Tuning a minibinder against a small helical target

The target is coiled-coil-helix-coiled-coil-helix domain-containing protein 7 from Hexapoda, or possibly one domain of it: MFENSADLPKSTNKEERRLIVETASKQTSELNNPCLREQNLSYKCLSDNNYNKDKCIETFANYKACKEFWNKVQADRRMRGIRPSMPRPNERETIKAEYMAKFHSR

The starting design is a minibinder of 76 residues: DDLTEDELMNLDFDGLIAYVMRKVARKYKELKASGMSTVDVLKEIGKSKGMTPEQVAEMMKNNSKEFKKELDKLNQ

A model of the two together, with the target as the first chain:
Amino acid sequence: MFENSADLPKSTNKEERRLIVETASKQTSELNNPCLREQNLSYKCLSDNNYNKDKCIETFANYKACKEFWNKVQADRRMRGIRPSMPRPNERETIKAEYMAKFHSR
Amino acid sequence: DDLTEDELMNLDFDGLIAYVMRKVARKYKELKASGMSTVDVLKEIGKSKGMTPEQVAEMMKNNSKEFKKELDKLNQ
Repeated sequence: MFENSADLPKSTNKEERRLIVETASKQTSELNNPCLREQNLSYKCLSDNNYNKDKCIETFANYKACKEFWNKVQADRRMRGIRPSMPRPNERETIKAEYMAKFHSR
Repeated sequence: DDLTEDELMNLDFDGLIAYVMRKVARKYKELKASGMSTVDVLKEIGKSKGMTPEQVAEMMKNNSKEFKKELDKLNQ
């Protein structure tokens, strides 16, 4: 629920304060981590399989590939002077398609 | 050490395992020191993770190297 730039409530109780901080942290993570879904799938796989890494190799590889892709995208955009260098969440599907074609054609 | 939400969300696979095993080792040590049986320790650890004692035992077995490493750190 907490997503706007409004100030935090001044007289919140402890539980409400935790919820507000938790929500803000998740939104900041989405802005900074285009692979948040893939990361969470890897963590869920571990939780579901009693932390047996061998059962989660594919989800981890997918997460790693996602991080590598977006690092390349960010580096390319920074080199070209495009701001922000990490695409905003609403632009990511379009930019992903553009860069997937670009990187694959090489 | 407890990590911030951002630090936790940015861990790689091995880092996450080590962090989880440190939390498990800390809880294990605390409960054993209070005189709790091993079975009851596993039950208590499982409550916070939504795991049965058998699942906790399997988790610790799957990660026994990391668990022992973290437990040894706490005993120093």

The site combines helices with the loop at target Asn50, Tyr51 and Asn52. The binder's second helix lies against target Tyr43, Leu46, Tyr51 and Phe60 and forms a salt bridge to target Lys53. Its fourth helix meets the loop, while its first adds hydrogen bonds.

All structures and outcomes here are computed rather than measured, so read every binding effect as a prediction. Each mutant is built on the best design so far, called the template, and mutations are always in the binder.

The first mutant combines p.Asn10Lys and p.Asn63Phe. Binder Asn10 only grazes target Gln39, while Asn63 hydrogen-bonds to the backbone of target Tyr51. The predicted binding verdict is unfavorable, and the mutant cannot be placed reliably on the target. Phenylalanine cannot keep that hydrogen bond, a plausible cost, although the lysine may contribute too.

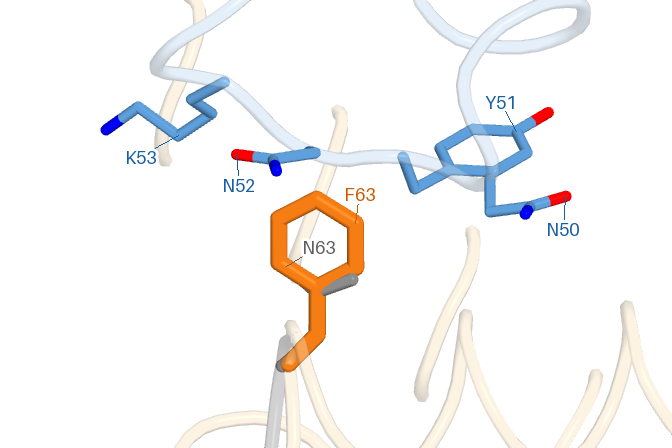
Binder p.Asn63Phe is overlaid on the template's pose near target Asn50, Tyr51 and Asn52, with the old side chain gray, the new one orange and target residues blue. The close-ups each come from a single predicted structure, whose polar contacts are dashed; the text counts only contacts that most of the models share.

Next, p.Glu5Leu replaces a first-helix glutamate that has no lasting contact with the target. In predicted binding, the advantage goes to the template. No dependable pose emerges, and the contacts do not explain the loss.

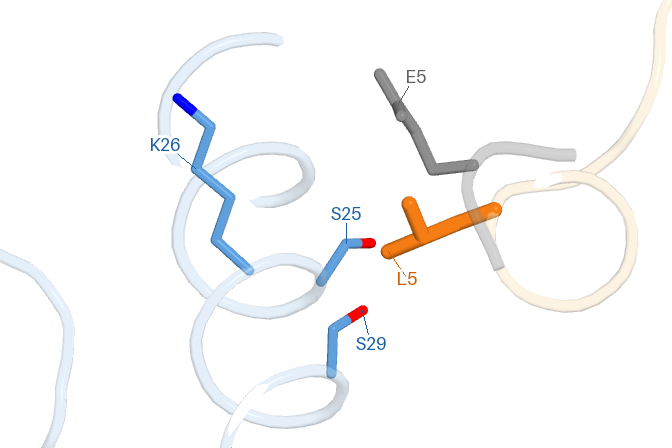
Binder p.Glu5Leu is laid onto the template's pose beside target Ser25, Lys26 and Ser29.

In the second helix, p.Phe13Trp enlarges a ring that rests against target Leu46, Lys53, Cys56 and Phe60. Introduced into this binder, it is predicted to impair binding. The docking becomes uncertain, perhaps because there is too little room for an indole.

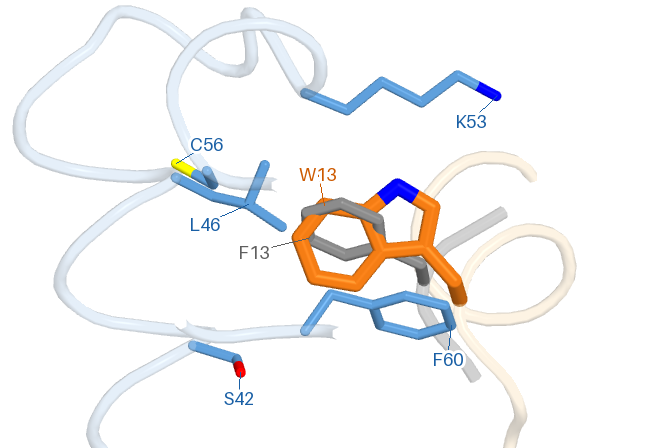
Binder p.Phe13Trp is shown among target Leu46, Lys53, Cys56 and Phe60.

The pair p.Asn62His and p.Asn63Trp changes fourth-helix asparagines that hydrogen-bond to the backbone of target Asn50 and Tyr51, respectively. Relative to the template, the modelled interaction is weaker, with no clear bound arrangement. Rings may fit this loop less well than compact amides, but the two effects cannot be separated.

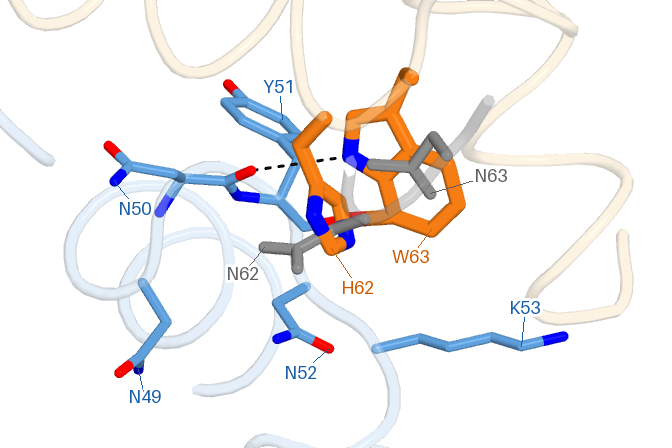
Binder p.Asn62His and p.Asn63Trp appear with target Asn49 through Lys53.

Another fourth-helix mutant carries p.Met59Lys and p.Asn62Lys. The methionine lies against target Asn50 and Tyr51, and the asparagine meets target Asn50 and Asn52. The predicted call is reduced binding. The pose is unresolved, though neighboring positive charges could be costly where neutral side chains had packed.

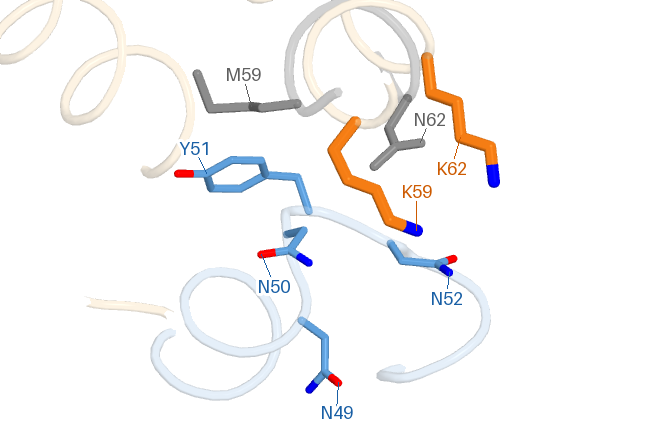
Binder p.Met59Lys and p.Asn62Lys are drawn beside target Asn49 through Asn52.

With p.Glu5Ser, the first-helix glutamate that lacks a steady partner becomes small and neutral. The computed binding verdict is neutral, so the template stays. The pose shifts, and serine finds no regular partner either. Set beside leucine, this hints that polarity matters more here than charge.

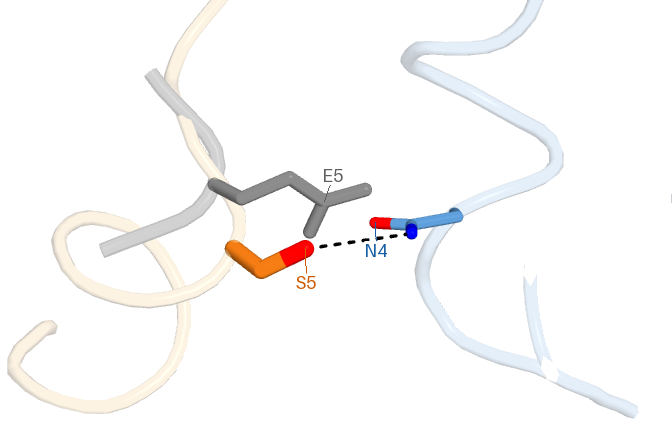
Binder p.Glu5Ser is shown near target Asn4, with the old binder laid onto the new pose.

The next mutant joins p.Asp12Phe with p.Asn63Leu. Binder Asp12, in a loop, brushes target Phe60, and Asn63 bonds to the backbone of target Tyr51. Against this pair, the template has the predicted binding advantage. The mutant has no trustworthy pose. Like the aromatic replacements at binder position 63, leucine gives up the hydrogen bond, although each came with a second mutation.

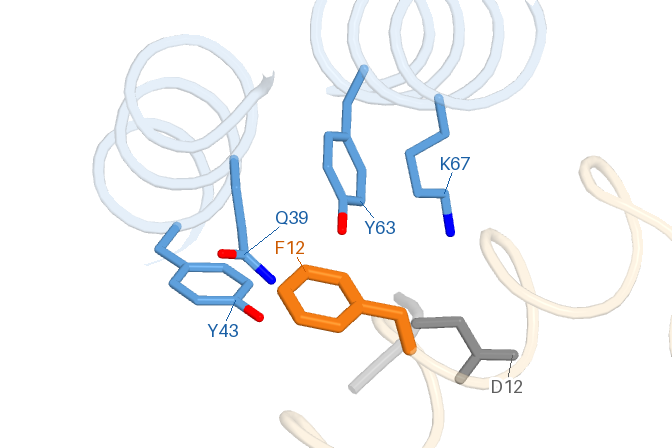
Binder p.Asp12Phe is overlaid on the template's pose near target Gln39, Tyr43, Tyr63 and Lys67.

Now p.Ile17Val shortens a second-helix residue touching target Leu46 and Tyr51, while p.Gln55Leu replaces a fourth-helix amide resting on target Asn50. Together they are expected to impair binding. The new contacts are uncertain, but thinner hydrophobic packing or a greasy group beside the polar loop could be responsible.

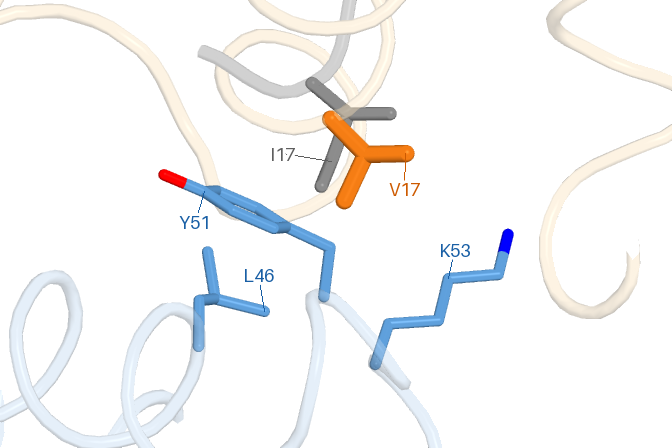
Binder p.Ile17Val appears with target Leu46, Tyr51 and Lys53.

The combination of p.Phe13Ala and p.Asn62Phe removes the ring facing target Leu46, Lys53, Cys56 and Phe60, and adds one where asparagine meets target Asn50 and Asn52. Relative to the template, the predicted interaction is stronger, and both mutations carry forward. Binder Ala13 touches only target Phe60, while Phe62 lies against target Asn50 and Asn52 without the old hydrogen bond. Relief of crowding at position 13 would fit the tryptophan result, but this pair alone cannot assign credit.

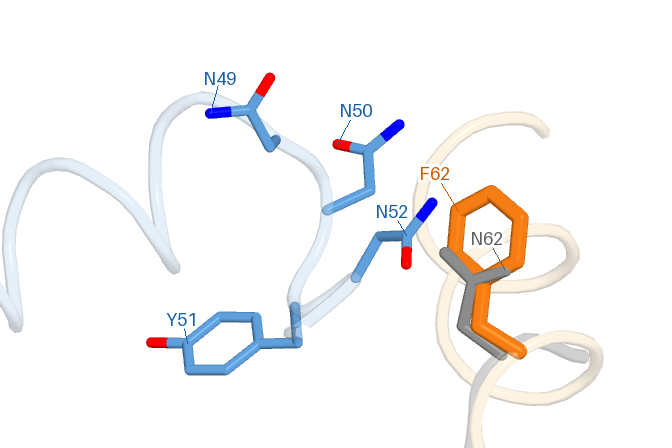
Binder p.Asn62Phe is shown beside target Asn49 through Asn52.

On this template come p.Glu5Gln and p.Asp14Trp. Binder Glu5 now skims target Asn33, and Asp14, in the second helix, forms the salt bridge with target Lys53. The predicted call is sharply reduced binding, without a reliable pose. Losing the charge pair is a likely cause, though the glutamine cannot be cleared.

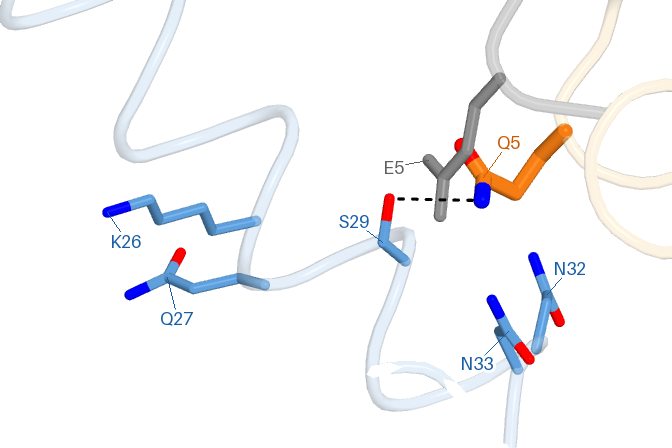
Binder p.Glu5Gln is drawn near target Lys26, Ser29, Asn32 and Asn33.

Next are p.Leu8Phe and p.Gln55Glu. Binder Leu8, in the first helix, hydrogen-bonds through its backbone to target Tyr43, and Gln55 leans on target Asn50. The predicted binding verdict is neutral, and neither is kept. Both contacts survive, and the new ring adds packing against target Thr23 and Tyr43, so extra contact need not bring a net gain.

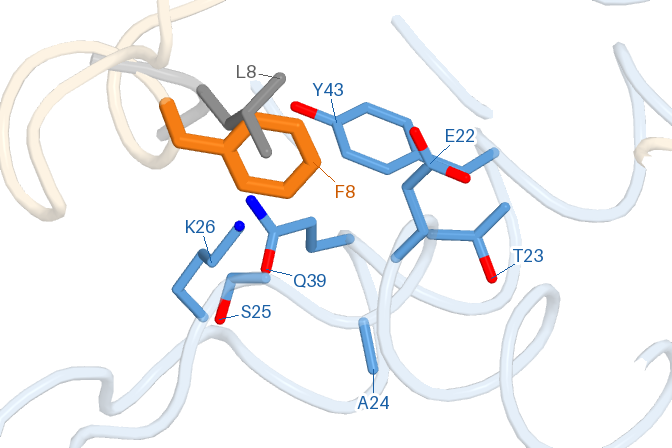
Binder p.Leu8Phe appears with target residues including Thr23, Gln39 and Tyr43.

Another mutant pairs p.Leu16Phe with p.Gln55Ser. The second-helix leucine sits against target Tyr43 and Leu46, and the glutamine against target Asn50. In predicted binding, the mutant has a large advantage and becomes the template. Binder Phe16 keeps the same partners, and Ser55 hydrogen-bonds to target Asn50. Elsewhere, the backbone of binder Leu11 gains a bond to target Lys67, while that of binder Met9 loses one to target Tyr63. A broader hydrophobic face and a well-placed hydroxyl may both help.

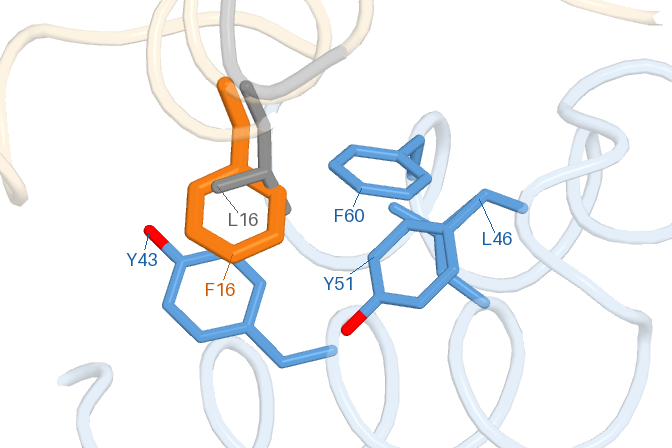
Binder p.Leu16Phe is shown among target Tyr43, Leu46, Tyr51 and Phe60.

Then p.Ser55Tyr replaces the serine bonded to target Asn50. In this binder, it is predicted to impair binding severely. Tyrosine rests on target Asn50 and bonds instead to the backbone of target Ser47. The pose shifts, and binder Glu58 loses its own hydrogen bond to target Asn50. A hydroxyl on so long a side chain probably cannot preserve the close fit around the loop.

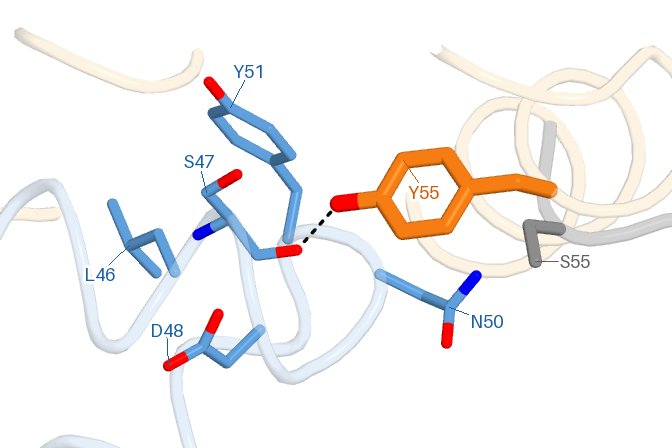
Binder p.Ser55Tyr is drawn with target residues including Ser47, Asn50 and Tyr51.

The mutation p.Phe16Tyr adds a hydroxyl to the ring touching target Tyr43 and Leu46. Relative to the template, the computed interaction is stronger, so tyrosine is kept. Its partners are unchanged, leaving the gain unexplained by contacts.

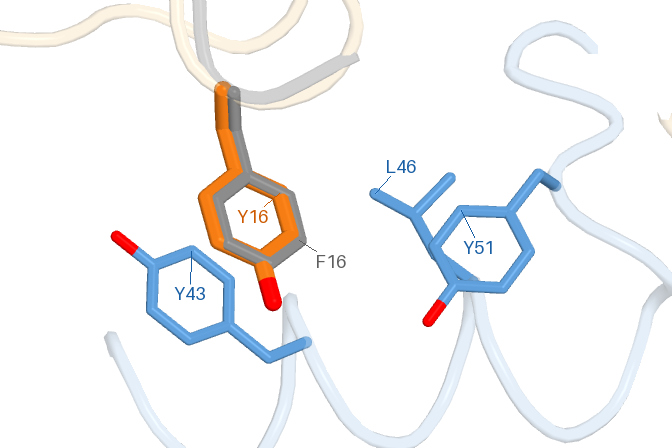
Binder p.Phe16Tyr appears beside target Tyr43, Leu46 and Tyr51.

With p.Asp14Phe, the aspartate paired with target Lys53 changes on its own. The predicted call is greatly reduced binding. The ring touches the lysine but cannot balance its charge. Binder Glu5 also loses hydrogen bonds it has by now acquired to target Asn33 and Gln39, although new backbone bonds form nearby. Together with the tryptophan mutant at position 14, this suggests that packing cannot replace the salt bridge.

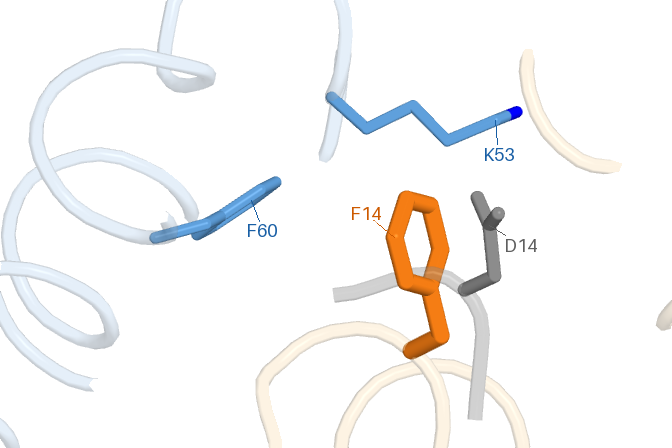
Binder p.Asp14Phe is shown with target Lys53 and Phe60.

The reversion p.Phe62Asn removes the ring lying against target Asn50 and Asn52. The predicted binding verdict is neutral, and the template keeps phenylalanine. Asparagine regains its bond to the backbone of target Asn50, while binder Glu58 loses a hydrogen bond and Met59 loses packing to that residue, so the effects may cancel. This points to p.Phe13Ala as the source of the earlier paired gain, with the caveat that the template has since changed.

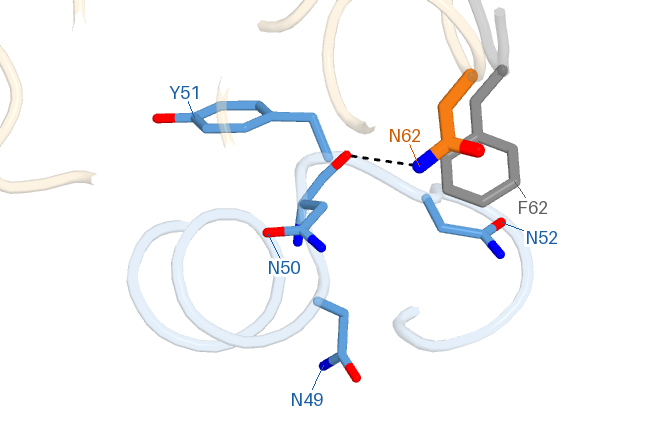
Binder p.Phe62Asn is drawn beside target Asn49 through Asn52.

The pair p.Ile17Arg and p.Glu58Leu replaces an isoleucine nestled against target Leu46 and Lys53 and a fourth-helix glutamate bonded to target Asn50. Predicted binding favors the template by a wide margin, and the mutant has no convincing pose. Arginine would bring positive charge beside a lysine, and leucine cannot make the hydrogen bond, so either could be at fault.

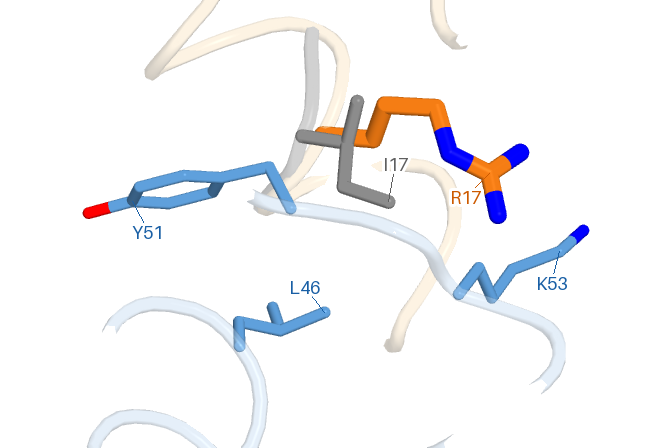
Binder p.Ile17Arg is laid onto the template's pose near target Leu46, Tyr51 and Lys53.

The best design overall carries p.Phe13Ala, p.Leu16Tyr, p.Gln55Ser and p.Asn62Phe: DDLTEDELMNLDADGYIAYVMRKVARKYKELKASGMSTVDVLKEIGKSKGMTPESVAEMMKFNSKEFKKELDKLNQ

It is predicted to bind far better than the starting design, and its interface is modelled with confidence.

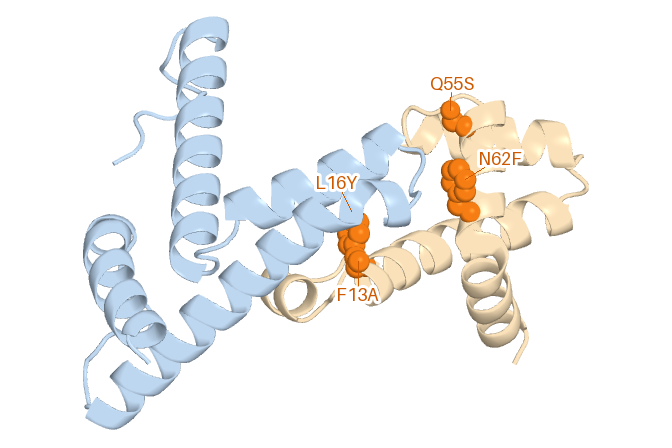
The final complex shows the target in pale blue and the binder in pale orange, with side chains that differ from the start as orange spheres.

For this target, the predictions favor a second helix with an aromatic residue at binder position 16, preferably tyrosine, against target Tyr43 and Leu46. They also favor aspartate at 14 to pair with target Lys53, and probably a small residue at 13 beside target Phe60. Isoleucine at 17 looks worth keeping, though it was never changed alone.

At the target's Asn50 and Tyr51 loop, the favored binder offers hydrogen bonds from Ser55, Glu58 and Asn63, plus packing from Met59, with the evidence coming mostly from paired mutations. Binder position 62 accepts asparagine or phenylalanine. The predictions argue against tryptophan at 13, a bulky ring at 55 and leucine at 5, and against trading the salt bridge for hydrophobic bulk.